# Designing a minibinder for bacterial small ribosomal subunit protein bS18

Target, bS18: MARDNGNKDRDGKRPNGGRNRKMKRKICSFCMEKSESIDYKDINKLRKYVTERGKILPRRISGNCAKHQRELTIAIKRARNIALLPFTTE

Starting binder: SIEILDMVDDLAVDILFEADEISPELKRYIDRLYELEDKLMDDEYDEDDVYAEMISGLSSLRSYIRRKGLKSLFPFFRRIDIVIARIRAQ

Predicted complex (target, then binder):
């Protein structure tokens, strides 16, 4: 009769919060460098954040904080305007 | 959802690329949208409340573009409205 006390396998709500927290805890690489500005002439670094089609990686992929994502976008824009980094889309 | 995060991220990047000048006020509107993205990925915040704040931030950005007469950004009125409609449809 006491064997029914062992039927606690209906907890289908396995905690998935750990995975969500791991994704949320991505660290902005520029914050780790203490960078206050992003050098638009450092093309090899900028290319790390641009897809083959020329699109800037979204923040959920890059882990960039709000400030550095904006500064990265501005740096890429400047690099393209002076032909250091080509546009590869249509 | 992830779709909305990507839509907002793409919108913010494209606005920064197309802006003739990136004023401190424009930067603040963009950074606000990014901050709300962070809140959507944080389990501590009510998603519905954050989505409401996101609609408000998008609406304020639209009003700013119109008020300042930022003509290069006028095509984004439709994209802003599409993102808002997508948020409301879920």
């Amino acid at each position: 009769m006491a064997r029914d006390n062992g039927n606690k396998d209906r907890d289908g709500k396995r905690p998935n919060g750990g995975r969500n927290r791991k994704m949320k805890r991505k660290i902005c690489s520029f914050c780790m460098e203490k960078s206050e500005s992003i050098d638009y002439k450092d093309i090899n670094k900028l290319r790390k954040y641009v897809t083959e089609r020329g699109k800037i990686l979204p923040r959920r992929i890059s882990g960039n904080c709000a400030k550095h994502q904006r500064e990265l976008t501005i740096a890429i824009k400047r690099a393209r305007n002076i032909a250091l980094l080509p546009f590869t889309t249509e | 959802s992830i779709e909305i995060l990507d839509m907002v991220d793409d919108l913010a990047v494209d606005i920064l690329f197309e802006a003739d000048e990136i004023s401190p006020e424009l930067k603040r509107y963009i950074d606000r949208l990014y901050e709300l993205e962070d809140k959507l990925m944080d389990d501590e915040y009510d998603e519905d409340d954050v989505y409401a704040e996101m609609i408000s931030g998008l609406s304020s950005l639209r009003s700013y573009i119109r008020r300042k007469g930022l003509k290069s950004l006028f095509p984004f009125f439709r994209r802003i409205d599409i993102v808002i409609a997508r948020i409301r449809a879920q």

All structures and binding effects described here were predicted by computation, not measured in a laboratory.

## Round 1: phenylalanine 17 to histidine, isoleucine 22 to valine

The binder's Phe17, in helix 1, packed against target Ile56, Thr73, Ile76 and Lys77, while its loop residue Ile22 touched target Ile74. Mutating them to histidine and valine left predicted affinity about the same.

His17 kept a backbone hydrogen bond to Lys77 but now lay against target Lys77, Arg80 and Phe87, hydrogen-bonding to Arg80. Val22 made no lasting contact. Gains may have offset losses, and the starting design remained the running best.

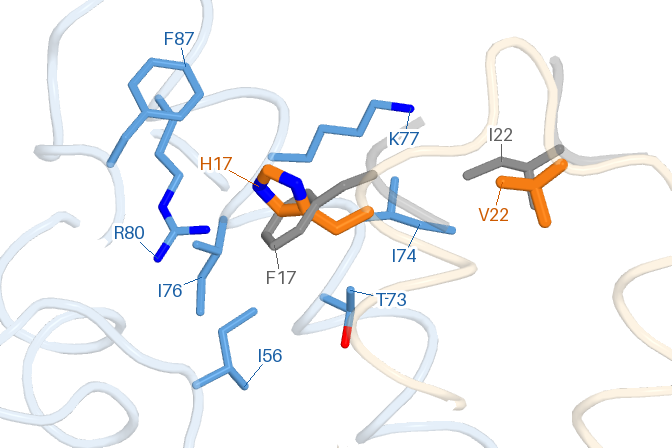
Phenylalanine 17 to histidine and isoleucine 22 to valine near target Ile56, Ile74, Lys77 and Arg80, with old side chains gray, new ones orange and target residues blue. The close-ups each come from a single predicted structure, whose polar contacts are dashed; the discussion ignores those that don't recur across predictions.

## Round 2: isoleucine 2 to tyrosine, lysine 27 to alanine

Binder Ile2, in a loop, rested on target Arg60, and Lys27, in helix 2, lay against the like-charged target Arg70. With tyrosine and alanine in their places, predicted affinity increased, and both mutations were carried forward.

Tyr2 and Ala27 kept the same partners. Relief of charge repulsion was a plausible reason, although an aromatic ring against arginine could also have helped.

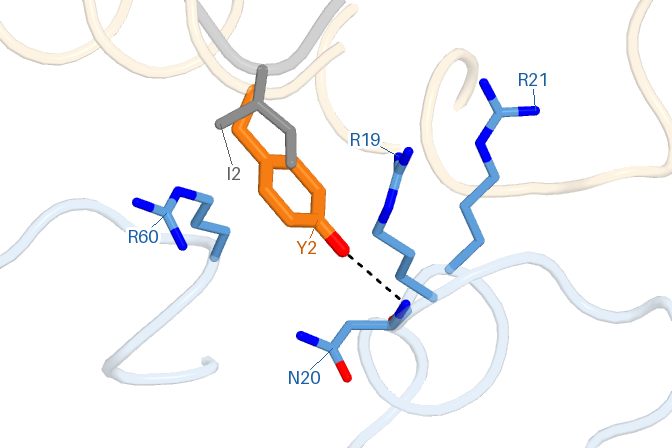
Isoleucine 2 to tyrosine, with target Arg19, Asn20, Arg21 and Arg60.

## Round 3: aspartate 9 to asparagine

In helix 1, binder Asp9 touched target Pro58 and hydrogen-bonded to the backbone of target Arg59. Its mutation to asparagine decreased predicted affinity and was not kept.

Asn9 still touched Pro58, but the hydrogen bond was gone. The two side chains are similar in size, so the site probably favored the charged carboxylate, a stronger acceptor for a backbone NH.

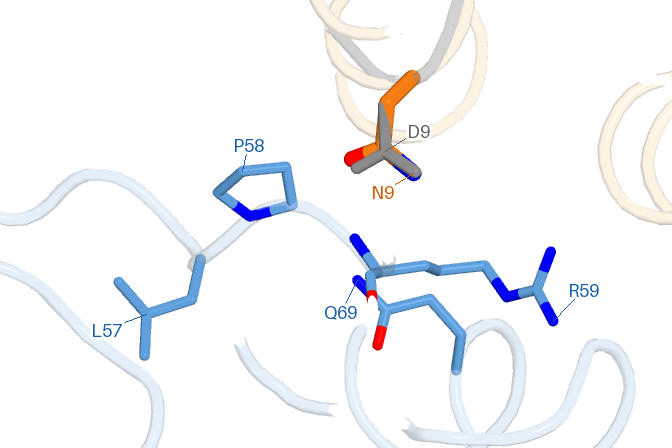
Aspartate 9 to asparagine, with target Leu57, Pro58, Arg59 and Gln69.

## Round 4: aspartate 9 to tryptophan, phenylalanine 17 to lysine

Binder Asp9, the partner of the target's Arg59 backbone, became tryptophan, and Phe17, from the patch around target Ile56, became lysine. Predicted affinity decreased sharply, leaving the running best unchanged.

The binder adopted a different pose, with Trp9 against target Arg59 and Arg60 and Lys17 without a stable partner. Losing a hydrogen bond and nonpolar packing together probably undid the original fit.

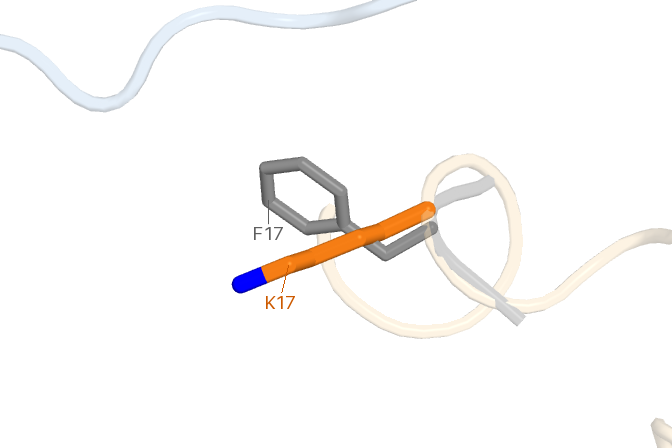
Phenylalanine 17 to lysine, with the old binder laid onto the new pose and no target residue near enough to draw.

## Round 5: phenylalanine 17 to glycine, aspartate 38 to lysine

Glycine replaced binder Phe17, which covered target Ile56 and Thr73, and lysine replaced Asp38, which formed a salt bridge from helix 2 to target Arg59. A large decrease in predicted affinity followed, and both were discarded.

No reliable binding arrangement emerged. Glycine offers no side chain for packing and lysine would repel Arg59, so either could have been responsible.

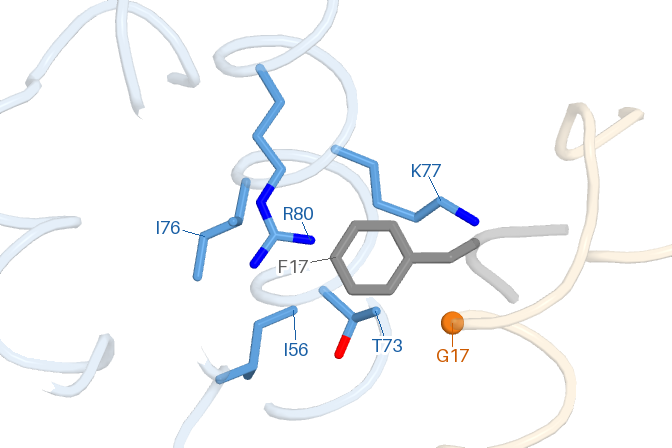
Phenylalanine 17 to glycine, with target Ile56, Thr73, Ile76, Lys77 and Arg80.

## Round 6: alanine 19 to methionine, leucine 40 to alanine

The binder's loop residue Ala19 made a backbone hydrogen bond to target Lys77, while Leu40, in helix 2, had no regular partner on the target. Mutation to methionine and alanine, respectively, decreased predicted affinity, so the running best stood.

Met19 kept the bond, but binder Leu16 lost its own to Lys77, and Phe17 left target Ile76. Although binder Asp31 gained contact with target Ala66, the end of helix 1 may have been seated less well.

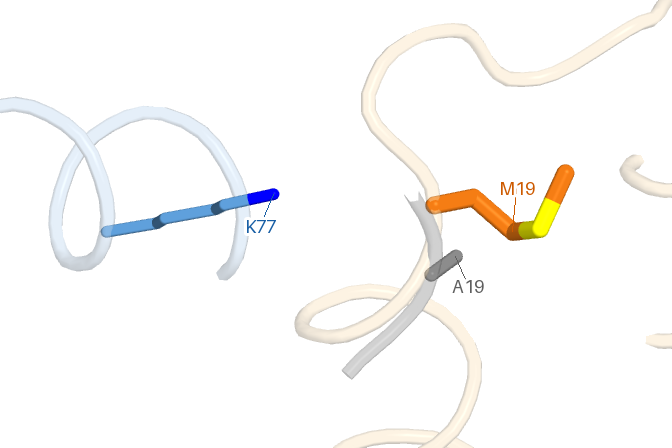
Alanine 19 to methionine, with target Lys77.

## Round 7: aspartate 6 to proline, phenylalanine 17 to tryptophan

Binder Asp6, salt-bridged from helix 1 to target Arg60, became proline, and Phe17, on target Ile56 and Thr73, became tryptophan. Predicted affinity decreased, and neither was retained.

The pose shifted. Pro6 only touched Arg60, whose salt bridge passed to binder Asp9, and Trp17 lay against target Lys55, Ile76, Lys77 and Arg80. Binder Asp10 lost its salt bridge to Lys55. Helix distortion by proline or the larger ring could each have displaced the binder.

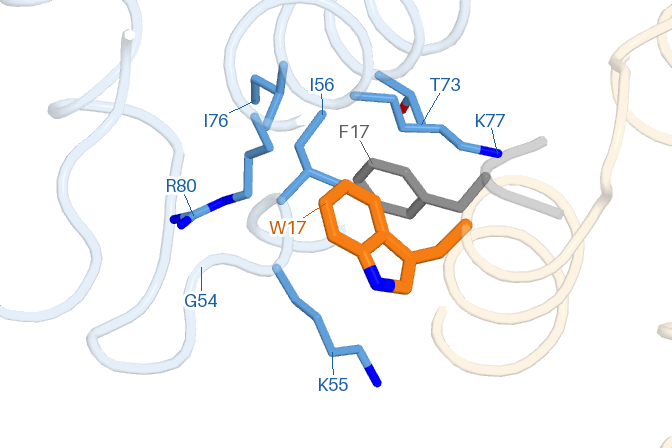
Phenylalanine 17 to tryptophan, with target Lys55, Ile56, Thr73, Lys77 and Arg80.

## Round 8: aspartate 31 to glutamate

Binder Asp31, in helix 2, lay against target Arg70 and formed a salt bridge with it. Lengthening it to glutamate decreased predicted affinity, and aspartate stayed.

Glu31 preserved both interactions, but the pose moved. The extra methylene apparently fitted the spacing less well, even with the charge unchanged.

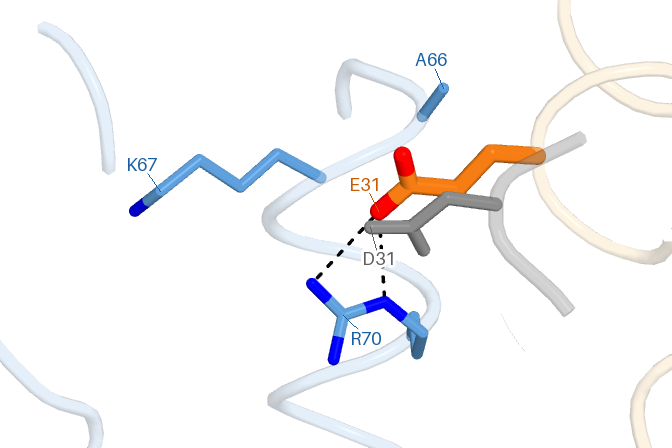
Aspartate 31 to glutamate, with target Ala66, Lys67 and Arg70.

## Round 9: aspartate 9 to threonine, aspartate 31 to arginine

Threonine replaced binder Asp9 at the target's Arg59 backbone, and arginine replaced Asp31 opposite target Arg70. The pair caused a steep decrease in predicted affinity and was dropped.

The complex could not be modelled with confidence. Removing a charged acceptor while turning a salt bridge into a repulsion was the likely cause.

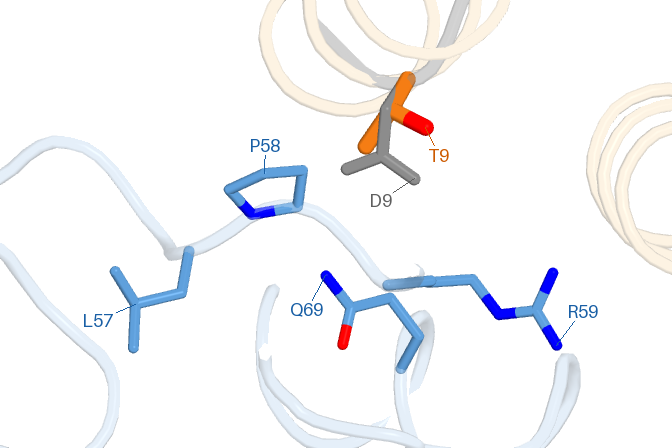
Aspartate 9 to threonine, laid onto the earlier pose, with target Leu57, Pro58, Arg59 and Gln69.

## Round 10: tyrosine 2 to serine, leucine 40 to tyrosine

Binder Tyr2, resting on target Arg60, became serine, and Leu40, without a regular target partner, became tyrosine. Predicted affinity decreased relative to the running best, which was kept.

In a shifted pose, Ser2 only grazed Arg60. Tyr40 gained a backbone hydrogen bond to target Arg21, and binder Met41 reached target Met23. These gains may not have repaid the lost packing at Arg60.

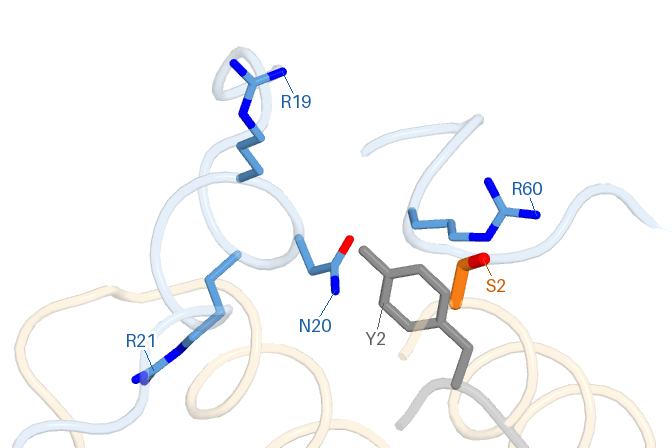
Tyrosine 2 to serine, with target Arg19, Asn20, Arg21 and Arg60.

## Round 11: alanine 27 to lysine, lysine 39 to arginine

Binder Ala27, against target Arg70, reverted to lysine, while Lys39, a helix 2 residue with no persistent target contact, became arginine. The result was a decrease in predicted affinity, and both were set aside.

Lys27 again placed a positive charge beside Arg70, and Arg39 found no partner. Repulsion was the simplest explanation, though it was not tested alone.

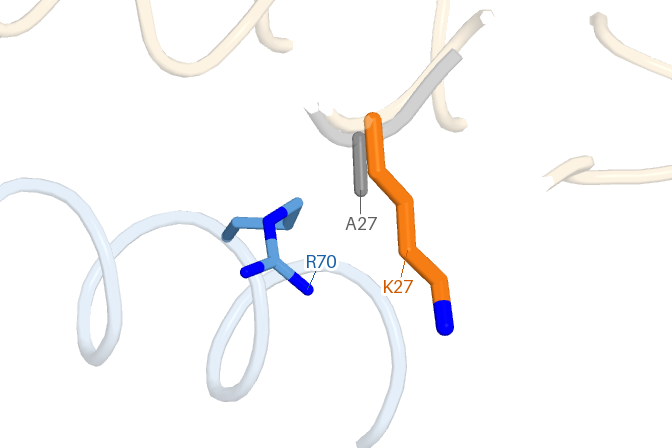
Alanine 27 to lysine, with target Arg70.

## Round 12: alanine 19 to leucine, tyrosine 34 to phenylalanine

Binder Ala19, bonded through its backbone to target Lys77, became leucine. Tyr34, packed from helix 2 against target Arg59, Ala66 and Gln69, became phenylalanine. Predicted affinity decreased greatly, and the running best remained.

Both new residues kept the old contacts, including a backbone hydrogen bond from position 34 to Arg59. Binder Asp20 gained a salt bridge to Lys77, while Leu16 lost its bond there, as it had with Met19. The contacts did not explain so large a loss.

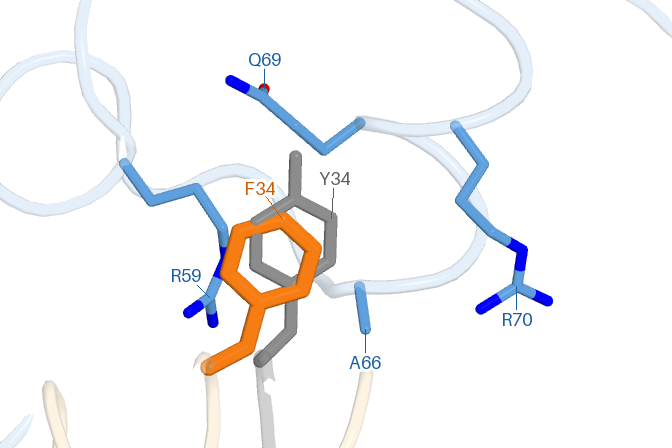
Tyrosine 34 to phenylalanine, with target Arg59, Ala66, Gln69 and Arg70.

## Round 13: phenylalanine 17 to leucine

Binder Phe17, still against target Ile56, Thr73, Ile76 and Lys77, was mutated alone to leucine. Predicted affinity increased, making this the running best.

Leu17 gave up Ile76 but kept the other partners and the backbone hydrogen bond to Lys77. Binder Asp9 also gained packing against target Arg59. A smaller nonpolar side chain may have let helix 1 settle more comfortably.

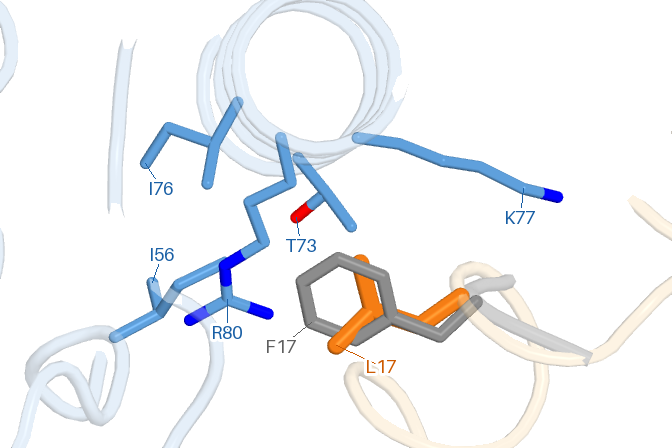
Phenylalanine 17 to leucine, with target Ile56, Thr73, Ile76, Lys77 and Arg80.

## Round 14: valine 13 to threonine, phenylalanine 76 to tyrosine

Binder Val13, in helix 1, touched target Ile56, whereas Phe76, in helix 4, made no sustained target contact. Changing them to threonine and tyrosine increased predicted affinity, and both joined the running best.

Thr13, shaped much like valine, stayed on Ile56, and Tyr76 had no target partner. Binder Tyr34 gained contact with target Arg70. A subtle repacking was possible, but neither mutation could be credited alone.

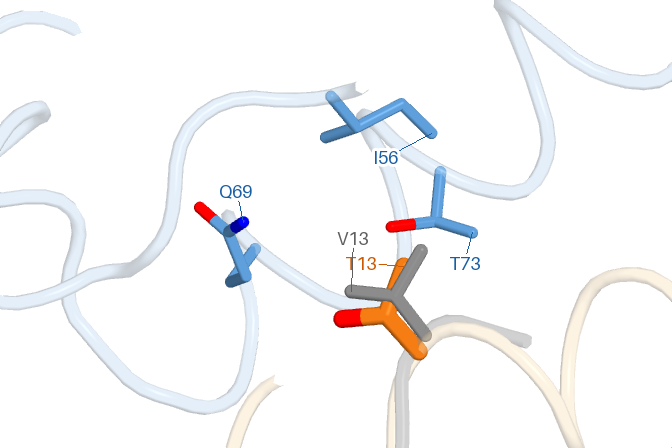
Valine 13 to threonine, with target Ile56, Gln69 and Thr73.

## Round 15: threonine 13 to asparagine, alanine 27 to lysine

Asparagine replaced binder Thr13 on target Ile56, and lysine replaced Ala27 beside target Arg70. Together they decreased predicted affinity and were not adopted.

The pose shifted, and Asn13 traded its packing for a hydrogen bond to target Gln69. That exchange, the renewed repulsion between Lys27 and Arg70, or both could have been costly.

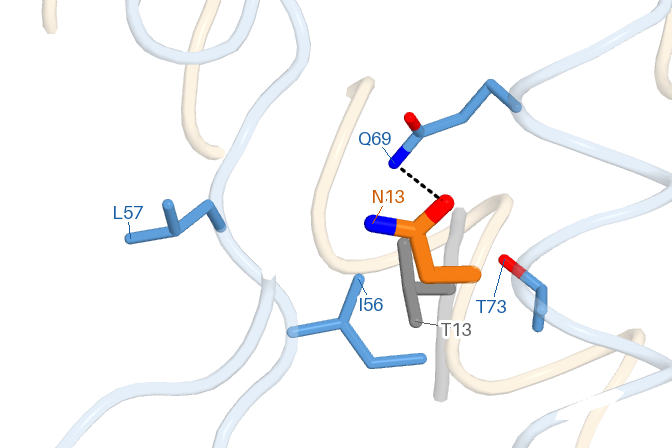
Threonine 13 to asparagine, with target Ile56, Leu57, Gln69 and Thr73.

## Round 16: aspartate 10 to threonine, aspartate 38 to asparagine

Binder Asp10 and Asp38, salt-bridged to target Lys55 and Arg59 respectively, became threonine and asparagine. Predicted affinity was essentially unchanged, and the aspartates were kept.

Thr10 lost touch with the target, Asn38 hydrogen-bonded to Arg59, and binder Thr13 gained contact with target Thr73. These salt bridges seemed dispensable, perhaps because binder Glu37 also paired with Arg59.

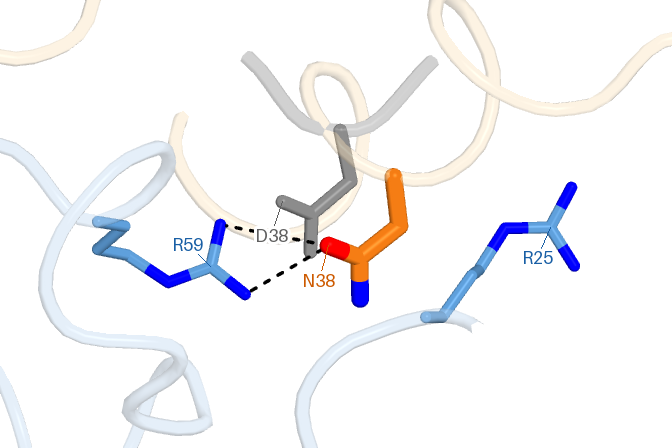
Aspartate 38 to asparagine, with target Arg25 and Arg59.

## Round 17: alanine 27 to aspartate

Binder Ala27, lying against target Arg70, was mutated to aspartate. Predicted affinity decreased steeply, so alanine stayed.

Asp27 did form a salt bridge with Arg70, but the pose moved and binder Asp31 lost its packing on that arginine. The short carboxylate may have competed with Asp31, disturbing a better arrangement.

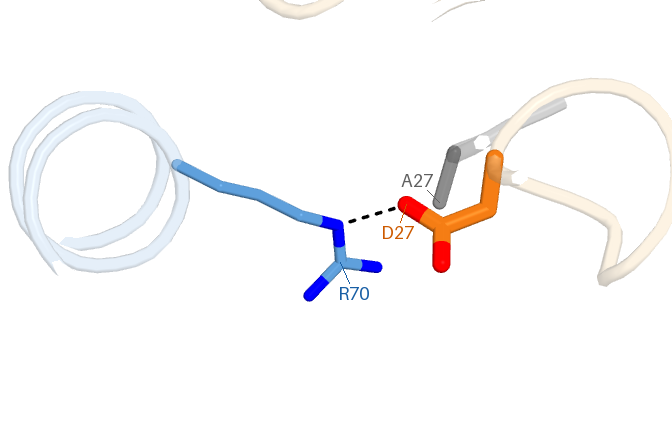
Alanine 27 to aspartate, with target Arg70.

## Round 18: tyrosine 2 to isoleucine, alanine 27 to glutamate

Binder Tyr2, on target Arg60, reverted to isoleucine, and Ala27, on target Arg70, became glutamate. Predicted affinity held about level, and the running best was retained.

Ile2 still touched Arg60, and Glu27 formed a salt bridge with Arg70 in a shifted pose. Glutamate's longer reach may have spared the packing of binder Asp31, though the paired mutation obscured its individual effect.

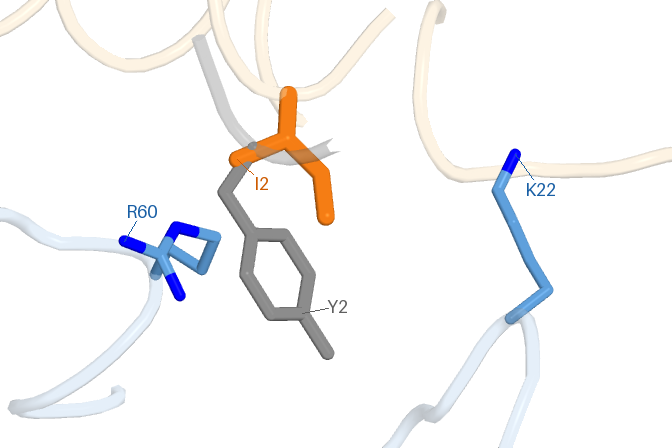
Tyrosine 2 to isoleucine, with target Lys22 and Arg60.

## The final design

The best design came from round 14 and carried the new residues Tyr2, Thr13, Leu17, Ala27 and Tyr76. Its predicted affinity was far higher than that of the start, and its interface was modelled with confidence.

Final binder: SYEILDMVDDLATDILLEADEISPELARYIDRLYELEDKLMDDEYDEDDVYAEMISGLSSLRSYIRRKGLKSLFPYFRRIDIVIARIRAQ

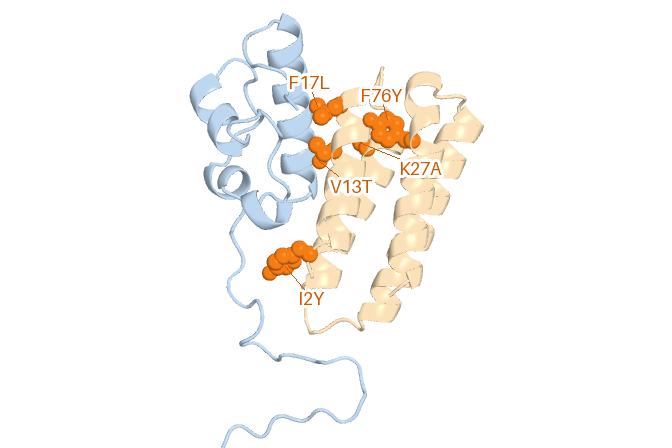
The final complex, with the target pale blue, the binder pale orange and side chains differing from the start as orange spheres.

## What this target wants from a binder

The predictions favored precisely placed acids against this basic surface: binder Asp9 at the target's Arg59 backbone, and Asp31, rather than glutamate, at target Arg70. Binder Asp6 and Glu37 paired with target Arg60 and Arg59, while Asp10 and Asp38 tolerated neutral replacements.

The best design also packed binder Leu17 and a compact Thr13 against target Ile56, Tyr34 across target Arg59, Ala66, Gln69 and Arg70, and a bulky residue at position 2 against target Arg60. Binder Leu16 and a small Ala19 held target Lys77 through backbone hydrogen bonds, and a small, neutral Ala27 suited the space beside Arg70.

The predictions disfavored variants with positive charges at binder positions 27, 31 or 38, with glycine, lysine or tryptophan at 17, or with larger side chains at 19, though all were tested in pairs. Opposite charge alone was not enough: aspartate at 27 added a salt bridge yet greatly decreased predicted affinity.